Predicted effects of mutations in an antibody Fv against a cupin domain-containing protein

The target was a cupin domain-containing protein from Deinococci, possibly a single domain of it: MQTKPIADARHFSLREVQRQEIVSHEGVRIDLLCFEAGQRLEGPPDIGGCVYQVLEGEALVREPSGSTRLGKGVLALIGAGQEHTIENAGGGLLVVMRTRSV

The starting Fv, numbered sequentially along each chain, was: VH: QVQLQQSGPRLVRPSQTLSLTCAISGDSITTQGLSWNWIRQSPSRGLEWLGYTDYGSSWKNDYAVSVKSRITVNPDTSRNQFTLQLNSVTPEDTALYYCARVDENTNKFYWGQGTLVTVSS VL: QSALTQPASVSGSPGQSITISCTGTSSDVGRGKLVSWYQQHPDKAPKVLLYYLNKRPSGVSSRFSGSKSGNTASLTISGLQAEDQADYHCSSQVRLNVFVFGGGTKLTVL

A model of the two together, with the target as the first chain:
Amino acid sequence: MQTKPIADARHFSLREVQRQEIVSHEGVRIDLLCFEAGQRLEGPPDIGGCVYQVLEGEALVREPSGSTRLGKGVLALIGAGQEHTIENAGGGLLVVMRTRSV
Amino acid sequence: QVQLQQSGPRLVRPSQTLSLTCAISGDSITTQGLSWNWIRQSPSRGLEWLGYTDYGSSWKNDYAVSVKSRITVNPDTSRNQFTLQLNSVTPEDTALYYCARVDENTNKFYWGQGTLVTVSS
Amino acid sequence: QSALTQPASVSGSPGQSITISCTGTSSDVGRGKLVSWYQQHPDKAPKVLLYYLNKRPSGVSSRFSGSKSGNTASLTISGLQAEDQADYHCSSQVRLNVFVFGGGTKLTVL
């Protein structure tokens, strides 16, 4: 059994969204995404979908069909090939866990 | 701002190992979400992706099937660079070799300047 | 094994529209896979023209568009101009961080 403290992956930069892989094992990849205010990230729509979970702050997910705000306690599933962006919609820091199958 | 600077010999004899280096400035080779790739181009085969390395929770590699038995891509964190080793070369390995940075979220390739390598006696 | 198939060459006159095809299989072009396109002028490295099928980076003309039907992706260039004369390459990610390219298409503007 391996353990990975999430705090060790929590890094921020004013230049761009910080992405830190926590887990990569047998078709599962988990990243921590850390956003300063106003930062945004294009999603990877040709990967086999992903789940976002907000750990800190508030996110806005934009899709062609509309926008959805995400806070703690909500999972968002984005299907493979689904165009989207995720952005820091709050006034503070945003931390999001992203789980992908490969 | 980000630059990829290639170096290495331009002539390699058959059966030897082709070795090329790509030095990175403006970014770190350990930046999460980026992969560091080698591609080659020849008139007969066009662009051919060869392999990559990336840094995540551990170093990862994968390679094109056509060269998998002969290729290694190695990171060097202390020099912020990565290398291509291609063993047992033949004249068919003569090509223009590129290194590239790829962002996993967009799959956009940002290319180095290219190094023409001739495999000949 | 499944190299992406492009025509070796296409030609067109200024002002015309042309289409360059990129044909693969369900594992590289079909299903939810998204194709990228690169433009390469002589003696230059390729540069991204479209990514994720039809997204244009900043600075790329809206004359370039991408589409897909079945196992074939298409690059369409409308209002063909002399500077569009170049080689065009398609690519696909077949699994995370693993790519394939098409054979390339030389576009001649007559």

All structures and binding outcomes were predicted computationally, and none was measured in an assay.

The first mutant combined VH N105H and VL L96F. Against the starting design, it was predicted to be a far poorer binder. VH Asn105 had rested on target Leu41 and hydrogen-bonded to target Arg98 and the Glu42 backbone, while VL Leu96 had lain against target Arg29 and Val102. Rings may have fitted these sites badly, but the mutant could not be placed reliably and was dropped.

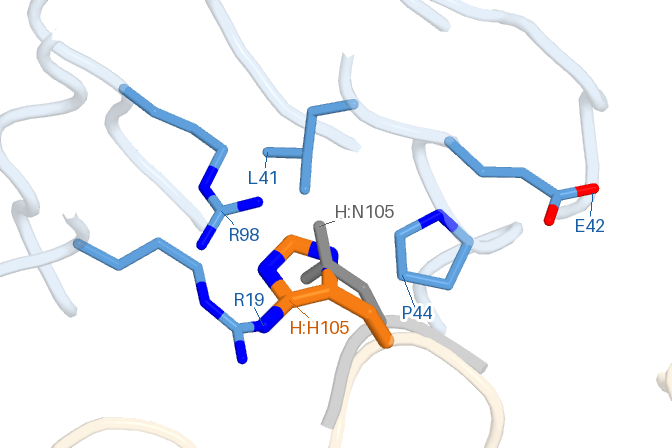
VH N105H is shown near target Leu41, Glu42 and Arg98, with the old side chain gray, the new one orange and target residues blue. Each close-up shows one of several predicted models, with close polar atoms joined by dashes; the discussion ignores those that don't recur across predictions.

Following VH Q32N and VL L34V, the modelled complex showed improved binding. VH Asn32 kept the glutamine's contacts with target Arg19, Gln20 and the Glu21 backbone. The smaller VL Val34 stayed on target Pro45 but exchanged Asp46 for Gly81, and VL Tyr52 gained a hydrogen bond to the target Pro44 backbone. This suggested a closer fit around the prolines, although neither mutation was tested alone. The mutant became the working design.

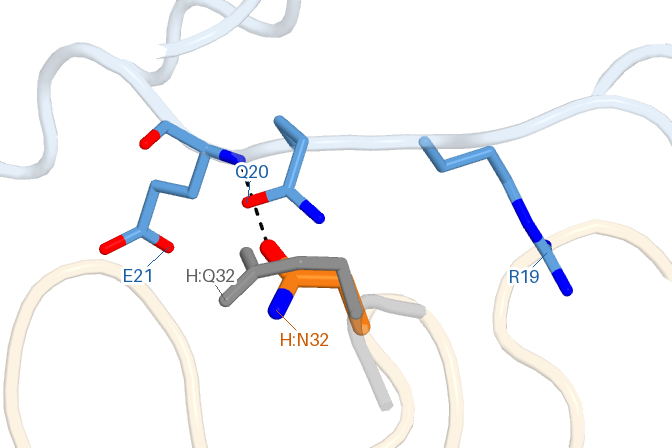
VH Q32N is shown with target Arg19, Gln20 and Glu21.

With VH G26Y and VH T106R in place, predicted binding was much weaker than for the working design. VH Gly26 had made no consistent contact, and VH Thr106 had only grazed target Glu42 and Pro45. Arginine might have lacked room despite the nearby acid, but no dependable structure emerged to show this. Neither mutation was kept.

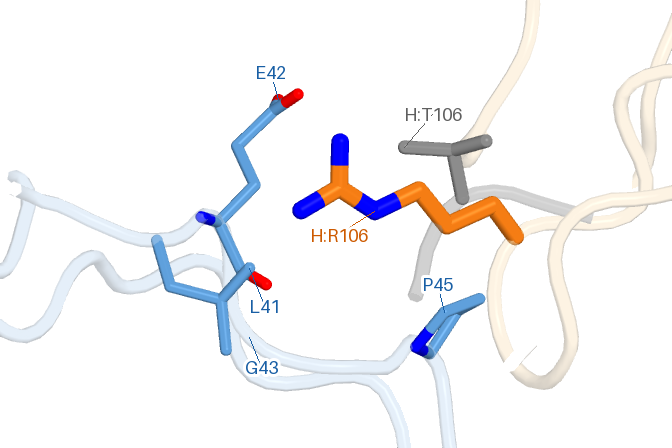
VH T106R is overlaid on the earlier design's pose beside target Leu41, Glu42, Gly43 and Pro45.

As for VL K33N and VL F99W, the Fv was predicted to bind about as well as before. VL Asn33 lay against target Ile47 as the lysine had, and VL position 99 still had no lasting contact. VL Tyr51 and Tyr52 lost their hydrogen bonds to target Glu42 and Pro44 without evident net cost. The working design was left unchanged.

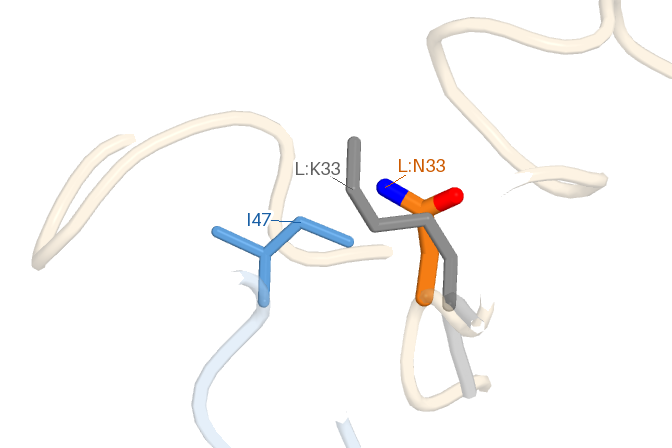
VL K33N is shown with target Ile47.

In terms of computed binding, VH L34D with VL R95I was a large step backward. VH Leu34 had brushed target Arg19, and VL Arg95 had brushed target Ile47. Such marginal contacts did not explain the loss, and the mutant, whose placement was uncertain, was discarded.

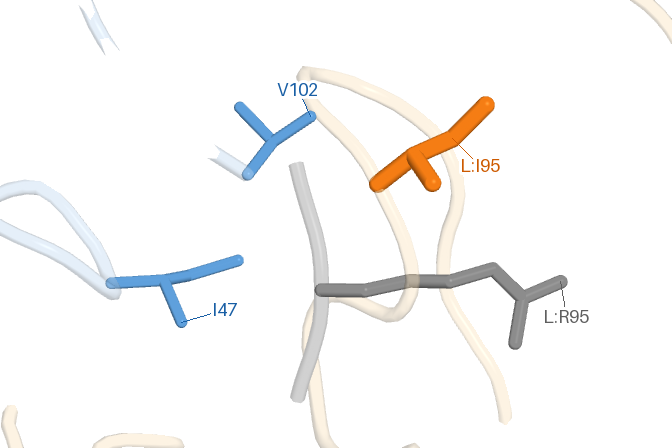
VL R95I is shown with target Ile47 and Val102.

The predicted effect of VH N32G with VL K33N was favorable. VH Gly32 gave up target Gln20 and the Glu21 backbone, keeping only a light touch on Arg19, while VL Asn33 preserved the contact with target Ile47. VH Glu104 traded its salt bridges with target Arg98 and Arg100 for a backbone hydrogen bond to Arg100, and escaped the like charge of target Asp31. The earlier neutral mutant containing K33N pointed to glycine as the likelier cause, without isolating it. Both mutations were carried forward.

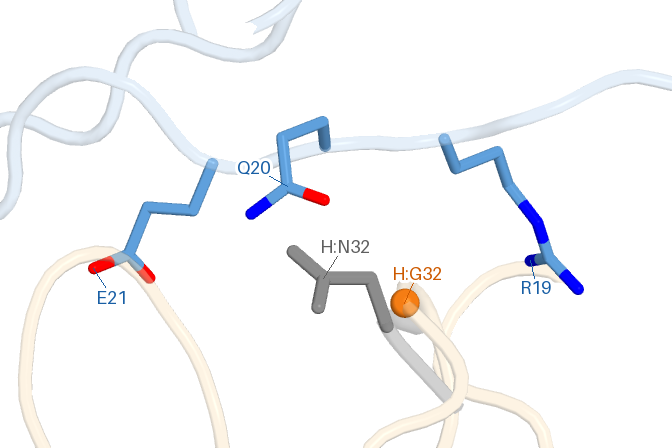
VH N32G is shown with target Arg19, Gln20 and Glu21.

Against this working design, VH K60Y and VL Y52W were predicted to give a far poorer binder. VH Tyr60 replaced the salt bridge to target Glu21 with a hydrogen bond and packing. VL Trp52 spread over target Glu42, Gly43, Pro45 and Glu83 but lacked the tyrosine's hydrogen bond to the Gly43 backbone. Added aromatic surface apparently did not repay the lost polar interactions, and the pair was set aside.

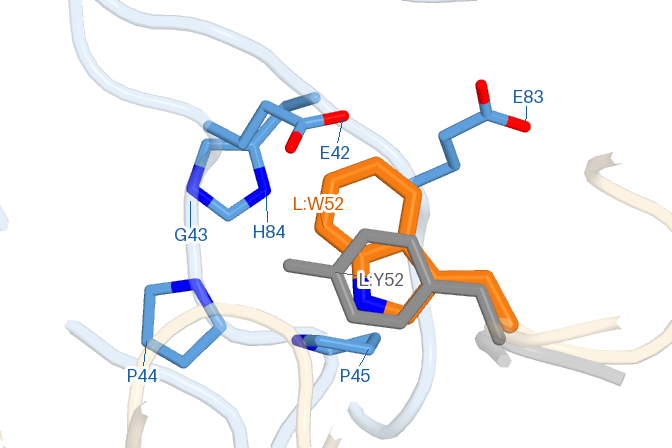
VL Y52W is shown with target Glu42, Gly43, Pro45 and Glu83.

Following VH G33M and VH D103Y, the modelled complex showed severely impaired binding. VH Met33 settled against target Arg19, but VH Tyr103 lost the aspartate's salt bridge to that residue and scarcely reached target Leu41. The salt bridge from VH Glu104 also switched from target Arg29 to Arg98. Nonpolar contact seemed a poor substitute for pairing the charge of Arg19, and neither mutation was retained.

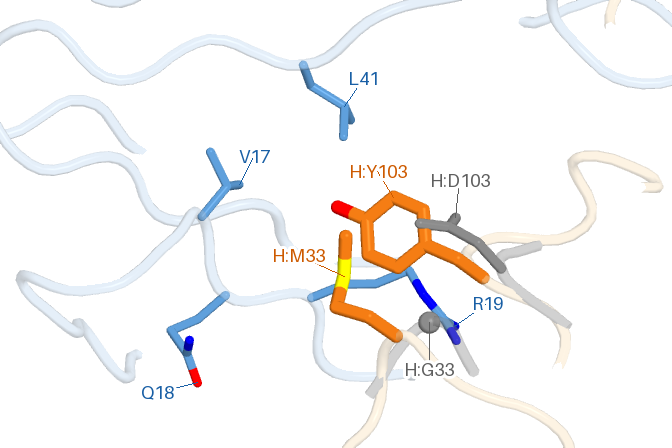
VH G33M and VH D103Y are shown with target Arg19 and Leu41.

With VH L34E and VL L96Q in place, binding was expected to be far weaker than for the working design. The mutations put an acid at the edge of target Arg19 and a polar amide where VL Leu96 had met target Arg29 and Val102. Either leucine's hydrophobic character may have mattered, but the complex was too uncertain to tell. Both leucines stayed.

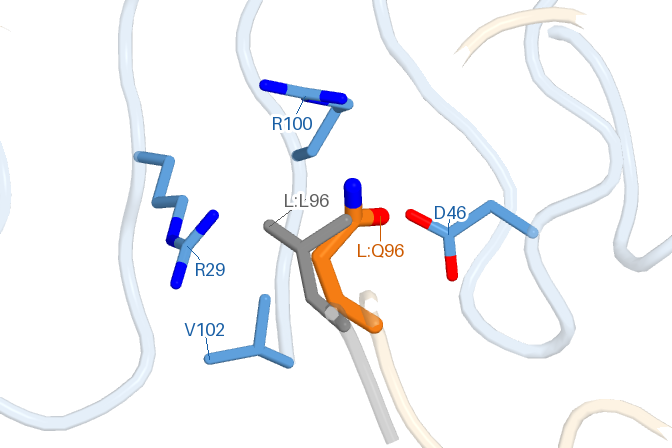
VL L96Q is shown with target Arg29, Arg100 and Val102.

As for VH D103W and VH N105R, the Fv ended up binding much worse in the prediction. VH Asp103 had paired with target Arg19, and VH Asn105 had hydrogen-bonded to target Arg19, Arg98 and the Glu42 backbone. Removing an acid and adding a positive charge beside these arginines was plausibly unfavorable, though no reliable binding mode was found. The mutant was rejected.

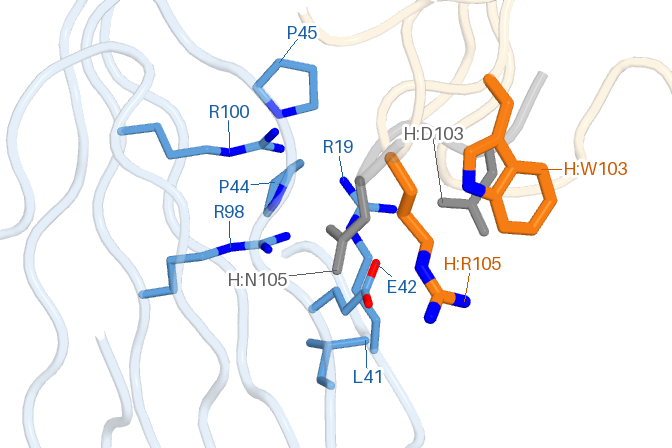
VH N105R and VH D103W are shown with target Arg19, Glu42 and Arg98.

In predicted binding, VH N105V with VL R95G was a major step backward. A valine side chain could not supply the amide hydrogen bonds of VH Asn105, and glycine removed the VL Arg95 side chain, which by then rested on target Val102. Either loss could have contributed, and the mutant, lacking a trustworthy structure, was not taken further.

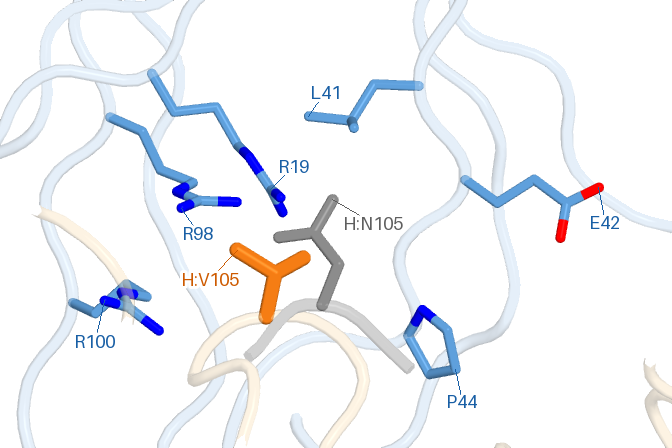
VH N105V is shown with target Arg19, Leu41, Glu42 and Arg98.

The computed effect of VH G32Q with VL N33M was detrimental. VH Gln32 regained contact with target Arg19, Gln20 and Glu21, whereas VL Met33 lost target Ile47. VH Glu104 recovered its salt bridges to target Arg98 and Arg100 but again approached Asp31, and target Glu42 lost its bonds to VH Asn105 and VL Lys55. The local gains appeared to be outweighed elsewhere, and the working design stood.

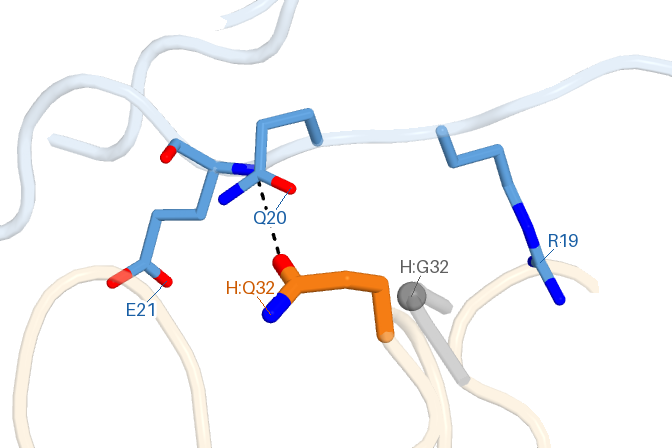
VH G32Q is shown with target Arg19, Gln20 and Glu21.

Against the working design, VH G32N and VH S57N were predicted to leave a poorer binder. VH Asn32 resumed its earlier contacts, and VH Asn57 hydrogen-bonded to the backbone of target Glu21 and Ile22. VH Glu104 again moved near target Asp31 as it regained Arg98 and Arg100. This recurrence suggested that an amide at VH position 32 promoted a less favorable arrangement despite its own hydrogen bonding. Neither mutation was adopted.

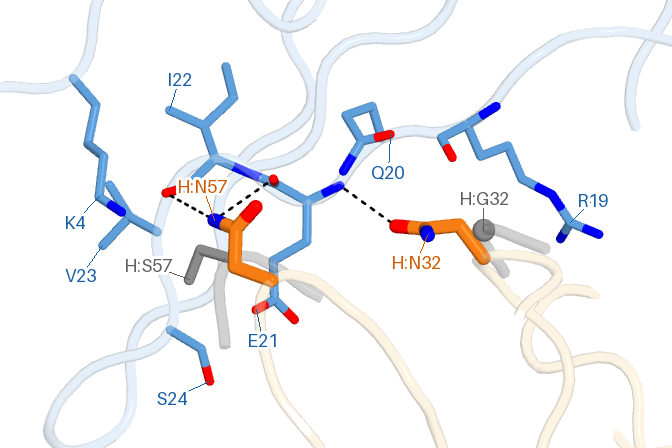
VH S57N and VH G32N are shown with target Arg19, Gln20, Glu21 and Ile22.

Following VH D54Q and VH K60R, the complex showed improved predicted binding. VH Asp54 had paired with target Arg29 but sat close to the like charge of Glu21, and neutral glutamine gave up both interactions. VH Arg60 kept the salt bridge to target Glu21 and lay against Arg29 despite their shared charge. Target Arg100 gained a salt bridge from VH Glu104 and contact with VL Leu96. Relief of acid repulsion and closer packing may both have helped, and the pair entered the working design.

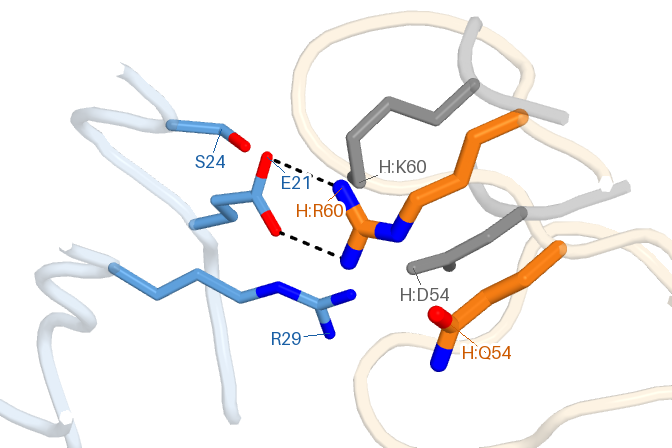
VH K60R and VH D54Q are shown with target Glu21, Ser24 and Arg29.

With VH N105K and VL Q93D in place, modelled binding was far weaker than for the new working design. Lysine introduced a positive charge where VH Asn105 had bonded to target Arg19 and Arg98. Aspartate introduced a negative one where VL Gln93 had skimmed target Pro45, Asp46 and Ile47. Repulsion was possible at both sites, but the binding geometry remained unresolved. The mutant was dropped.

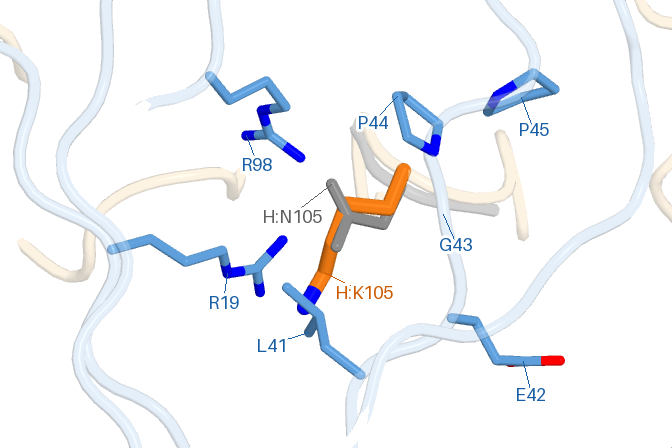
VH N105K is overlaid on the earlier design's pose beside target Arg19, Glu42 and Arg98.

As for VH G32I and VL K55D, the Fv was expected to bind much worse. VH Ile32 leaned on target Arg19, against which VH Asn105 no longer packed. VL Lys55 had formed salt bridges with target Glu42 and Glu83, whereas aspartate faced Glu83 with a like charge. The charge reversal was the readier explanation, although it was not isolated. Both mutations were discarded.

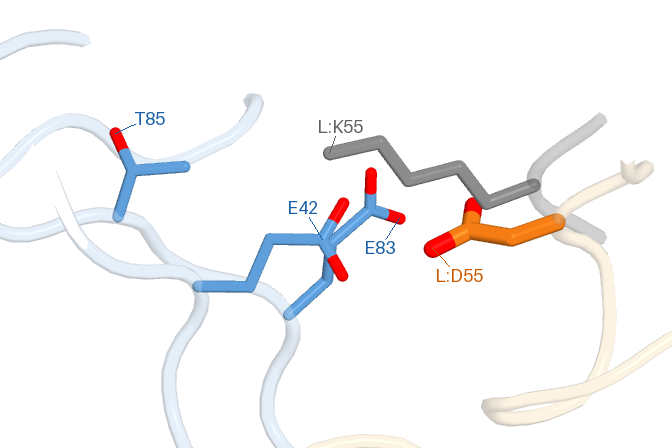
VL K55D is shown with target Glu42, Glu83 and Thr85.

In terms of modelled binding, VH N107D with VL Y51G was a step backward. VH position 107 remained at the fringe of target Pro45, while glycine removed the hydrogen bond and packing of VL Tyr51 with target Glu42. VH Thr106 also lost target Glu42, and VH Asn105 lost its hydrogen bond to target Arg98. The tyrosine may therefore have supported neighboring contacts. The working design was retained.

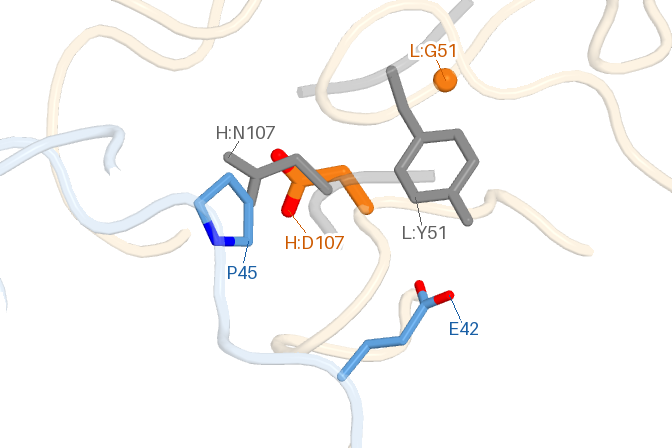
VL Y51G and VH N107D are shown with target Glu42 and Pro45.

The predicted effect of VH G32E with VH D103E was strongly detrimental. VH Glu32 only grazed target Arg19, Gln20 and Glu21. VH Glu103, although still acidic, lost target Arg19, which paired with VH Glu104 instead, and VH Asn105 lost its hydrogen bonds to target Glu42 and Arg98. Length as well as charge thus seemed to matter at VH position 103, though the glycine replacement could have contributed. Neither mutation was kept.

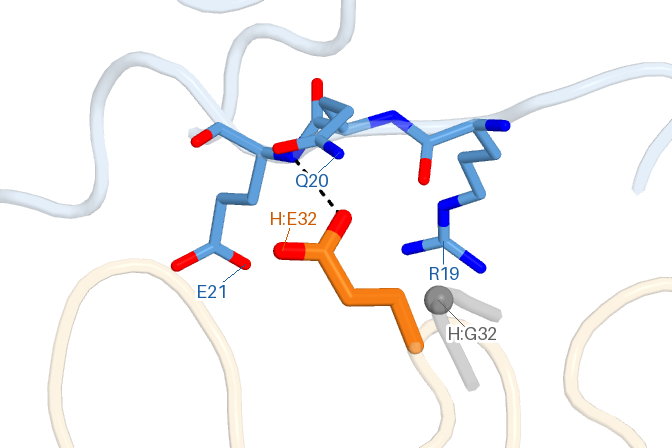
VH G32E is shown with target Arg19, Gln20 and Glu21.

The best design carried VH Q32G, D54Q and K60R with VL K33N and L34V. It had a confidently modelled interface and was predicted to bind far better than the starting Fv.

Its sequence was: VH: QVQLQQSGPRLVRPSQTLSLTCAISGDSITTGGLSWNWIRQSPSRGLEWLGYTQYGSSWRNDYAVSVKSRITVNPDTSRNQFTLQLNSVTPEDTALYYCARVDENTNKFYWGQGTLVTVSS VL: QSALTQPASVSGSPGQSITISCTGTSSDVGRGNVVSWYQQHPDKAPKVLLYYLNKRPSGVSSRFSGSKSGNTASLTISGLQAEDQADYHCSSQVRLNVFVFGGGTKLTVL

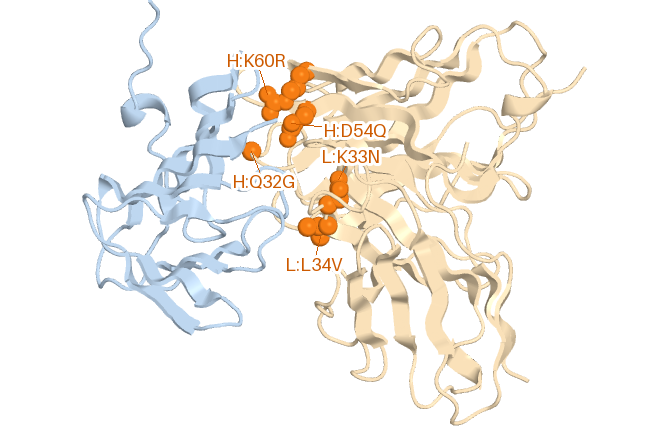
The whole final complex is shown with the target pale blue, the binder pale orange and side chains that differ from the start as orange spheres.

Overall, the predictions favored acidic and small polar residues facing the target's arginines: VH Asp103 for Arg19, VH Glu104 for Arg29 and Arg100, and VH Asn105 for Arg19, Arg98 and the nearby Glu42 backbone. Target Glu21 was best served by hydrogen-bonding VH Ser57 and basic VH Arg60, with neutral VH Gln54 nearby. Target Glu42 and Glu83 suited basic VL Lys55, alongside the hydrogen-bonding aromatics VL Tyr51 and Tyr52. Modest side chains completed the packing, with VL Val34 on target Pro45 and Gly81, VL Asn33 on target Ile47, and VL Leu96 on target Arg29, Arg100 and Val102.

The predictions disfavored replacing VH Asp103 or Asn105, reversing the charge of VL Lys55, removing either of those tyrosines, placing an acid at VH position 34, or restoring a side chain at VH position 32, even one that added contacts. Because every mutant carried paired mutations, these preferences at single positions remained inferences.